# Side-chain preferences of a nanobody designed against RelE

The starting design was a 118-residue nanobody set against a helix and neighbouring strands of the addiction module toxin RelE from Bacillales. All structures and binding outcomes described here were computed, and none was measured.

Target sequence: MEKSKWTVNAYKKDNGEEPAAEFLNSLPAKERAKVLRTIQLLGEFGPMLRMPHRRPIDQDIYELRTVLGNNIFRVFHFHYENGEFILLNGFRKKTQKTPQSEIDRAKRYRDDYLRQKWRDST

Starting nanobody: EVQLVESGGGLVQPGGSLTLSCAASGSTFSSLSLAWYRQAPGKKRELVAGITNIGLTIYMDSVKGRFTISRDNAKNSVYLQMNSLRAEDTAVYYCAAKLSRPSETIYWGQGTLVTVSS

Co-folded model of the target and the binder:
Amino acid sequence: MEKSKWTVNAYKKDNGEEPAAEFLNSLPAKERAKVLRTIQLLGEFGPMLRMPHRRPIDQDIYELRTVLGNNIFRVFHFHYENGEFILLNGFRKKTQKTPQSEIDRAKRYRDDYLRQKWRDST
Amino acid sequence: EVQLVESGGGLVQPGGSLTLSCAASGSTFSSLSLAWYRQAPGKKRELVAGITNIGLTIYMDSVKGRFTISRDNAKNSVYLQMNSLRAEDTAVYYCAAKLSRPSETIYWGQGTLVTVSS
């Protein structure tokens, strides 16, 4: 009855904004559906999800990759605890190279998420 | 319920080092997220460093590169290695623990005093 052990949630800033959800909402429907399918695969396979769909980026941060035509849609995420994956930010790039600025942003969001977990209880 | 006992505090000169230890009991240690907080006189208690049950770490900016949090699940212990200590690090340091669920209570130790003074 425990079909999936993996939960996928989106990071939310203190002001209520969800960068990954905003990215998804900015996409036309066809692209959004394809990216959501890749997110669904993360929920089904968790850490077992490999290339071409998921690759490590830096430290504990990974990217989900969705290819549609000439575009690559990328969603950064990390594995928090107890099978929970947290989506951090997403972007579209024309090239295969991942920009450092997006990696730095994902790291800031991960750190904020972890701090939120301690702040919400105190 | 989780019980936490800190040790390792004391008086140290600026530039010196200390290792704080915190032994935990009353729950499965490997399921806990652990943290160190500190409170200086007249200031709010603040998160210094945290470590999740799978080893992810965070640090406040002013201690990055100087402090290291680590855990030893075999000894049911979490540590804070403090190097290059400064006067502004003077505070009571508290060990904190919670189960990794968001709704769990934070359990606190009694605190250990660190004084950095020449």

Residues are numbered sequentially along each chain, not by an antibody scheme. Trp118 on the target helix was enclosed by the binder's Ser33, Ala35, Tyr37, Leu47, Lys98 and Ile106. On the strand, target Glu81 formed hydrogen bonds with binder Ser33, Ser100 and the Asn53 backbone. The binder's CDR2 spanned strand and helix.

## 1. N53H+E104Q

With N53H+E104Q, predicted binding dropped below that of the starting design, which remained the template for further mutation. CDR2 Asn53 had lain against target Glu81, whereas CDR3 Glu104 had no stable partner. The variant could not be placed reliably, so the cause was unresolved.

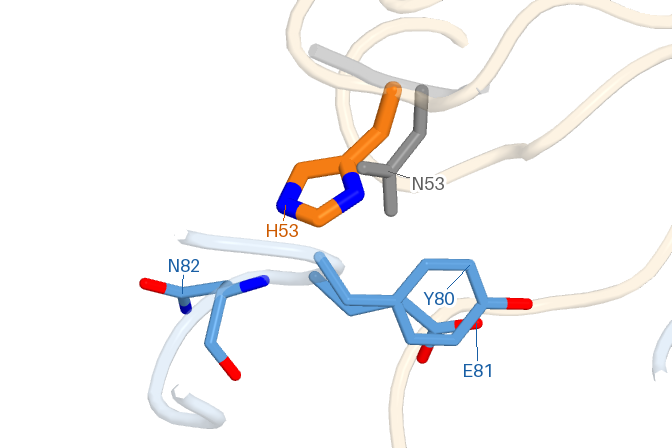
N53H is shown near target Tyr80, Glu81 and Asn82, with the old side chain gray, the new one orange and the target's residues blue. In every panel, a dashed line is a polar contact in that particular model; the discussion ignores those that don't recur across predictions.

## 2. L56I+K98R

The binder with L56I+K98R was predicted to underperform the template by a wide margin. CDR2 Leu56 had rested on target Asp60 and Phe78, while CDR3 Lys98 had bonded to the target's Lys117 backbone. Both mutations were conservative, yet no dependable pose emerged to explain the loss.

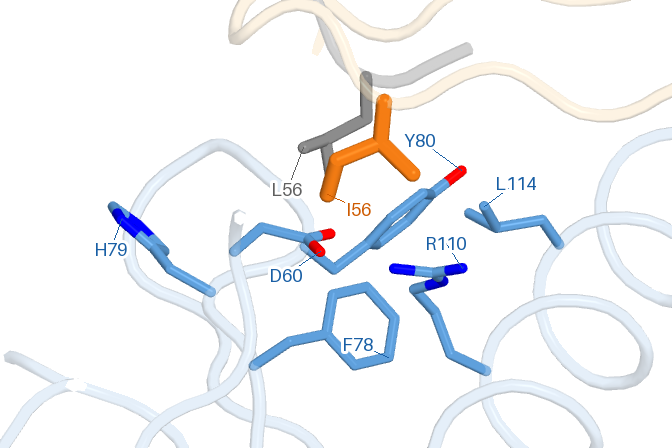
L56I is shown near target Asp60, Phe78 and Leu114.

## 3. A35L+P102Q

For A35L+P102Q, the computed verdict was much worse binding, with an uncertain pose. CDR1 Ala35 had touched target Trp118, and CDR3 Pro102 had made no lasting contact. Leucine may have crowded the tryptophan, although its effect was not isolated.

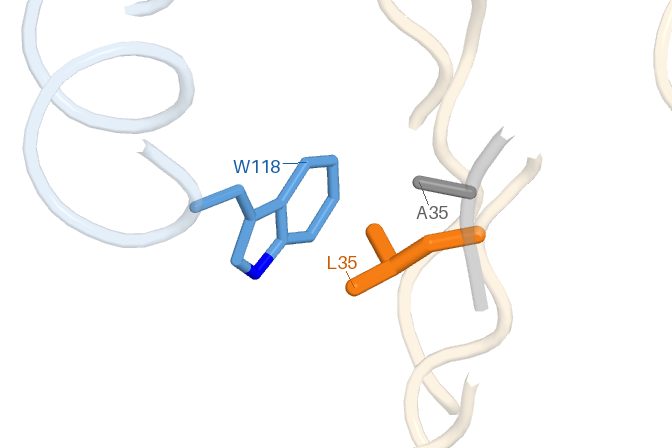
A35L is shown beside target Trp118.

## 4. T52Y+N53R

Prediction placed T52Y+N53R far below the template. Both CDR2 residues had contacted target Glu81, and Thr52 also met target Tyr80. The new contacts could not be established, but two larger side chains may have been too bulky so close to the strand.

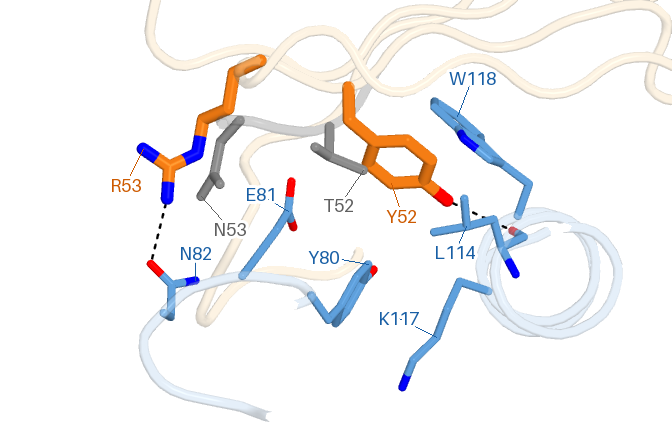
T52Y+N53R is shown near target Tyr80, Glu81 and Trp118.

## 5. T52H+I106M

Given T52H+I106M, modelled binding fell steeply. The design again enlarged binder Thr52 and also replaced CDR3 Ile106, which had leaned on target Trp118 and Ser121. Crowding at position 52 remained plausible, but without a trustworthy pose neither mutation could be singled out.

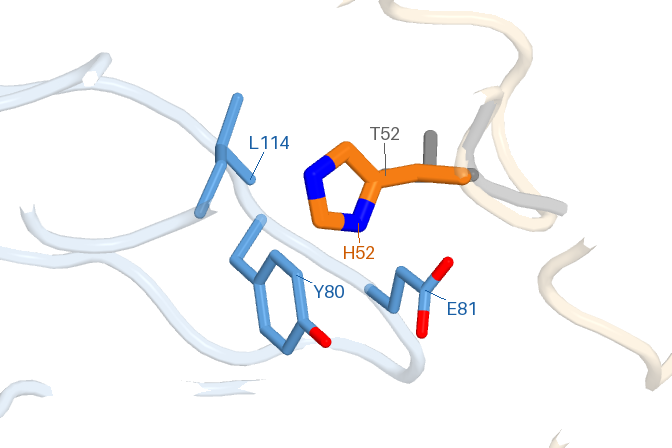
T52H, laid onto the template's pose, is shown near target Tyr80, Glu81 and Leu114.

## 6. S33D+L56Y

The binder carrying S33D+L56Y fell far short of the template in predicted binding, and its placement was unclear. CDR1 Ser33 had hydrogen-bonded to target Glu81, which an aspartate would be expected to repel. Tyrosine also added bulk where binder Leu56 had met target Phe78.

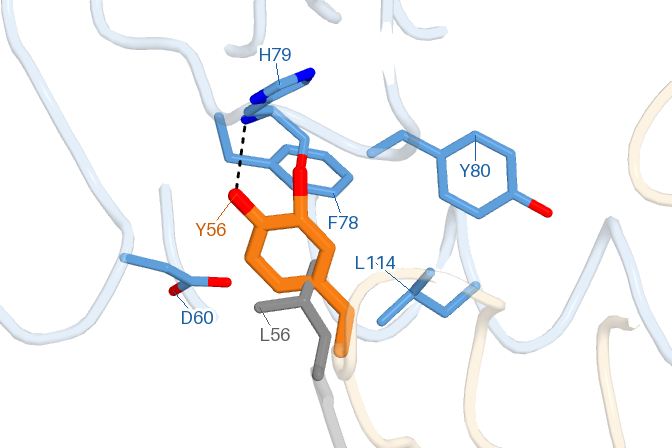
L56Y is shown near target Asp60, Phe78 and Tyr80.

## 7. N53S+I58T

With N53S+I58T, computed binding worsened, and no reliable pose was found. Both mutations shortened CDR2 side chains: Asn53 had met target Glu81, and Ile58 had covered target Asp111, Leu114 and Arg115. The more polar threonine may have covered that helical patch less well.

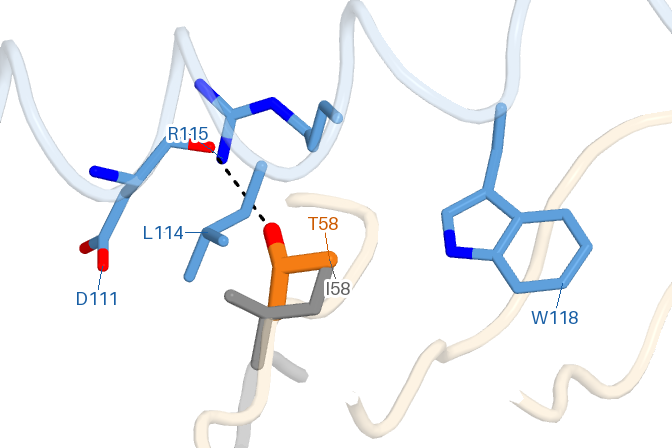
I58T is shown near target Asp111, Leu114 and Arg115.

## 8. I54E+K98R

Modelling put I54E+K98R about level with the template, which was retained. Binder Arg98 preserved the lysine's contacts and reached target Tyr80 with an added hydrogen bond. In CDR2, Glu54 only grazed the Tyr80 against which isoleucine had packed, so gain and loss may have cancelled.

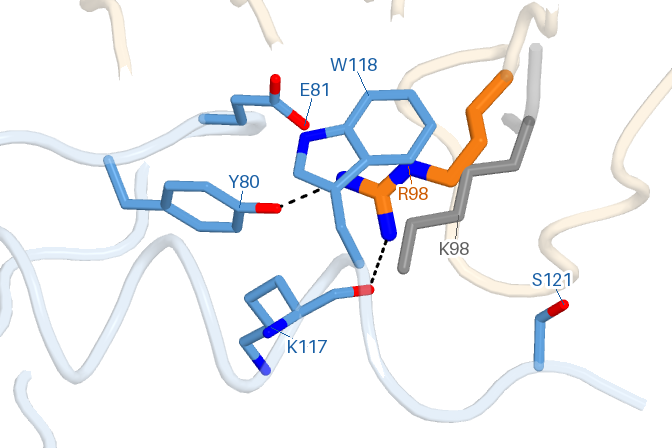
K98R is shown near target Tyr80, Lys117 and Trp118.

## 9. L34F+S100A

With L34F+S100A, predicted binding stayed roughly level, and neither mutation was kept. CDR1 position 34 remained marginal to target Trp118. CDR3 Ala100, lacking a hydroxyl, lost the hydrogen bond to target Glu81, and the bond from the binder's Asn53 backbone also disappeared. Those bonds therefore seemed dispensable here.

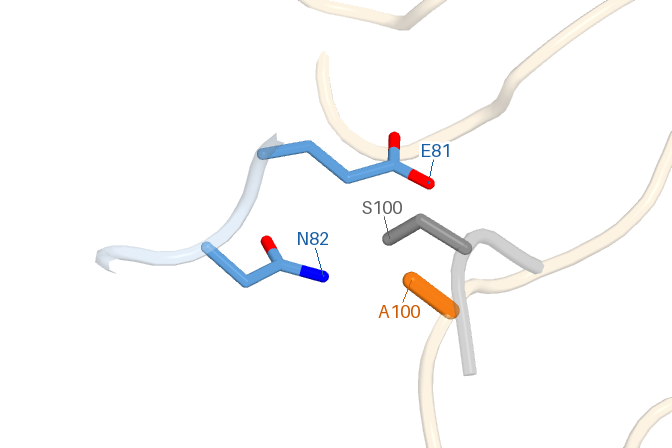
S100A is shown near target Glu81 and Asn82.

## 10. K98R+S100P

The binder with K98R+S100P was predicted to outbind the template, and replaced it. Binder Arg98 stayed against target Trp118 but bonded to Tyr80 instead of the Lys117 backbone. Binder Pro100 gave up the serine's bond to target Glu81, from which CDR2 also loosened.

In exchange, framework Tyr37 gained a hydrogen bond to target Ser121, and framework Trp108 settled against the same residue. Proline may have stiffened CDR3 in a shape suited to the helix, although the gain could be credited only to the pair.

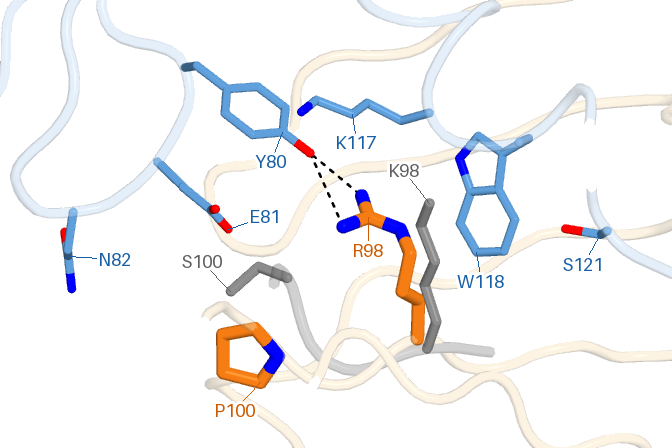
K98R+S100P is shown near target Tyr80, Glu81, Trp118 and Ser121.

## 11. S33D+L56I

For S33D+L56I, computed binding was much worse than for the new template, and the pose was indeterminate. Binder Ser33 had adjoined target Trp118, while Leu56 had reached target Asp60, Phe78 and Leu114. A carboxylate between the target's indole ring and Glu81 was again a plausible liability.

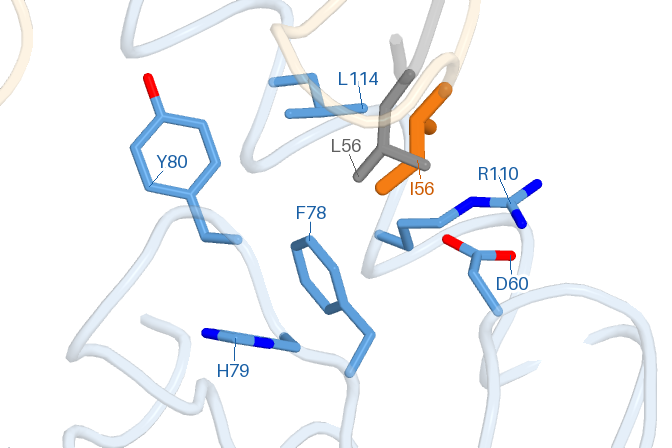
L56I is shown beside target Asp60, Phe78 and Leu114.

## 12. S33D+E104T

Prediction ranked S33D+E104T far below the template, with no credible pose. Threonine removed the binder's Glu104 charge from near target Glu81, but any relief of repulsion was insufficient. Aspartate at binder position 33 had now accompanied large losses with three different partners, suggesting that it was poorly tolerated.

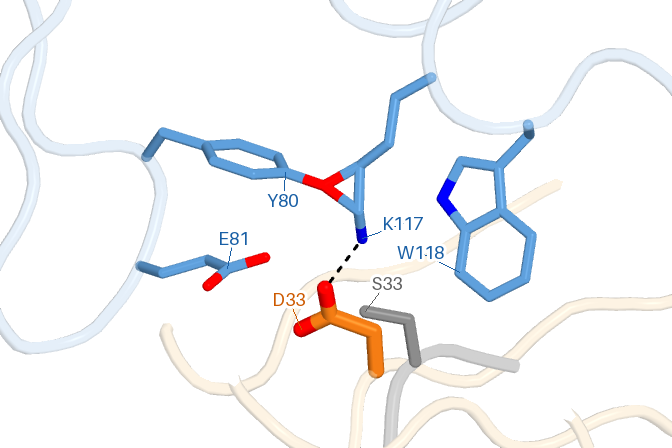
S33D is shown near target Glu81 and Trp118.

## 13. L56I+E104T

Given L56I+E104T, modelled binding dropped below the template's. Binder Ile56 retained target Asp60 and Phe78 but lost Leu114. Binder Thr104 merely brushed target Ser121, which lost its contacts with framework Tyr37 and Trp108. A looser hold on the helix may have accounted for the decline.

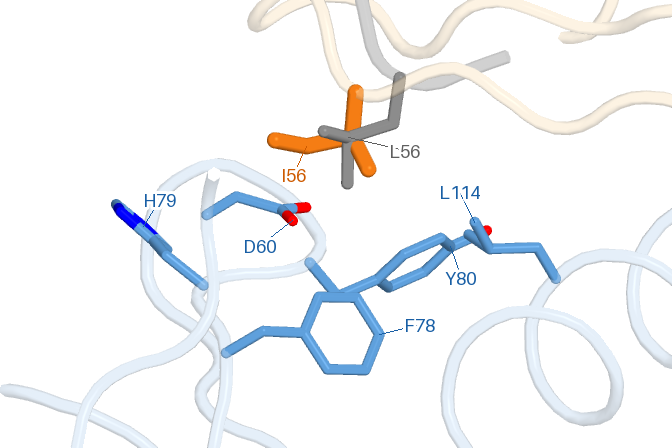
L56I is shown with target Asp60, Phe78, Tyr80 and Leu114.

## 14. I54N+E104T

The binder with I54N+E104T was predicted to underperform the template. Binder Asn54 hydrogen-bonded to the backbone of target His79 and Tyr80, residues that isoleucine had only skimmed, and CDR2 regained its contacts with Glu81. However, binder Tyr37 lost its bond to target Ser121, and binder Ile106 left Trp118. These losses on the helix apparently outweighed the gains on the strand.

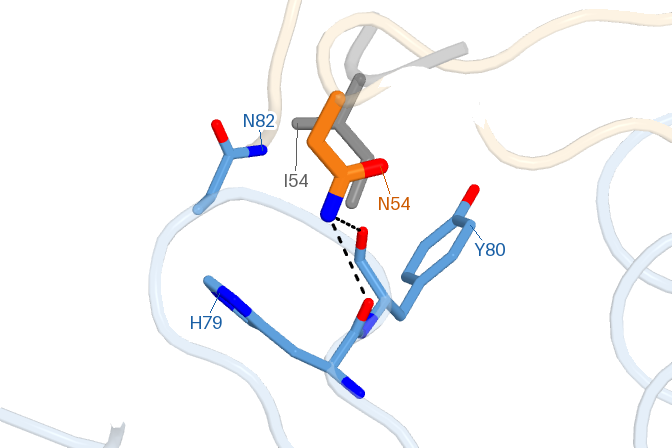
I54N is shown near target His79, Tyr80 and Asn82.

## 15. I54N+L56I

With I54N+L56I, computed binding improved greatly, and this design became the template. The amide of binder Asn54 again bonded to the target backbone at His79 and Tyr80, while Ile56 kept the leucine's contacts, including target Leu114. Binder Thr52 and Asn53 re-engaged target Glu81.

Unlike design 14, this one secured the strand without sacrificing the helix, which probably explained the difference. Each mutation had previously appeared in poorer designs, so their value seemed to depend on context.

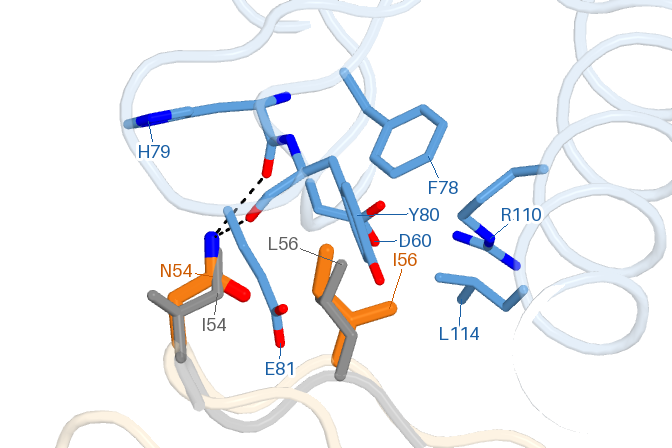
I54N+L56I is shown near target Phe78, His79, Tyr80 and Leu114.

## 16. S33R+P100T

Modelling placed S33R+P100T far below the template. Binder Arg33 formed a salt bridge with target Glu81 and a hydrogen bond to Tyr80, Thr100 bonded to target Asn82, and further salt bridges appeared elsewhere. Yet binder Tyr37 and Arg98 no longer packed against target Trp118, and Ile56 lost target Leu114. The added polar contacts seemingly could not replace close packing on the helix.

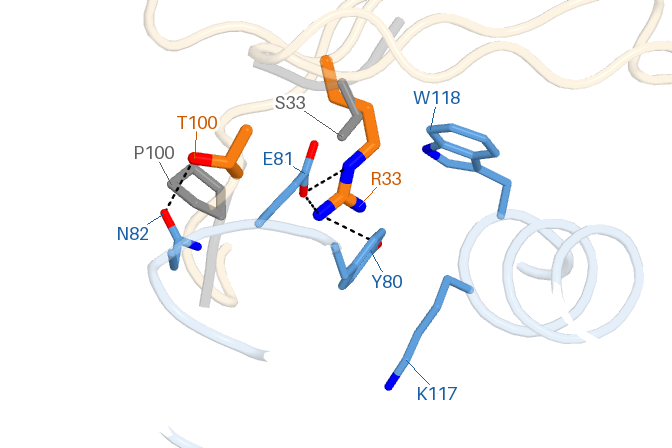
S33R+P100T is shown near target Tyr80, Glu81, Asn82 and Trp118.

## What the predictions favored

Design 15 was the best overall, combining I54N+L56I+K98R+S100P. It was predicted to bind far better than the starting nanobody, although its interface was modelled with only moderate confidence.

Final nanobody: EVQLVESGGGLVQPGGSLTLSCAASGSTFSSLSLAWYRQAPGKKRELVAGITNNGITIYMDSVKGRFTISRDNAKNSVYLQMNSLRAEDTAVYYCAARLPRPSETIYWGQGTLVTVSS

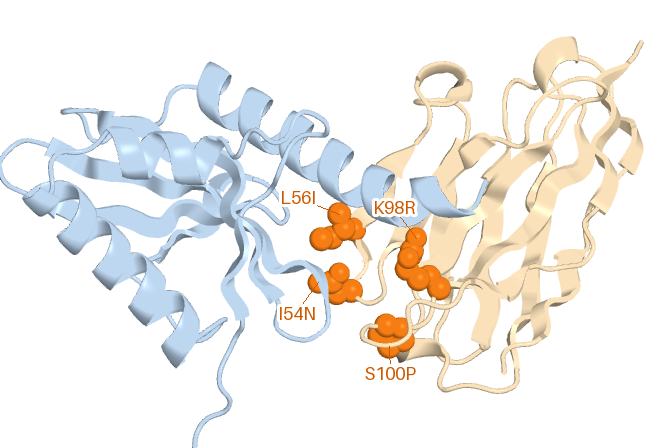
The final complex is shown with the target pale blue, the binder pale orange and the side chains that differ from the start as orange spheres.

The predictions favored a binder that held helix and strand together. Target Trp118 was enclosed by small binder residues at 33 and 35, aromatic Tyr37, aliphatic Leu47 and Ile106, and the long Arg98, which was adopted together with Pro100. Binder Tyr37 and Trp108 extended this surface to target Ser121, while aliphatic residues at 56 and 58 covered target Leu114. On the strand, the preferred binder kept Thr52 and Asn53 against target Glu81 and offered a neutral amide at 54 to the target backbone.

The predictions argued against aspartate or arginine at binder position 33 and, more tentatively, against added bulk at 35 or 52 and replacement of Asn53 or Glu104, all inferred from paired mutations. Above all, new hydrogen bonds were favored only when packing against the target helix was preserved.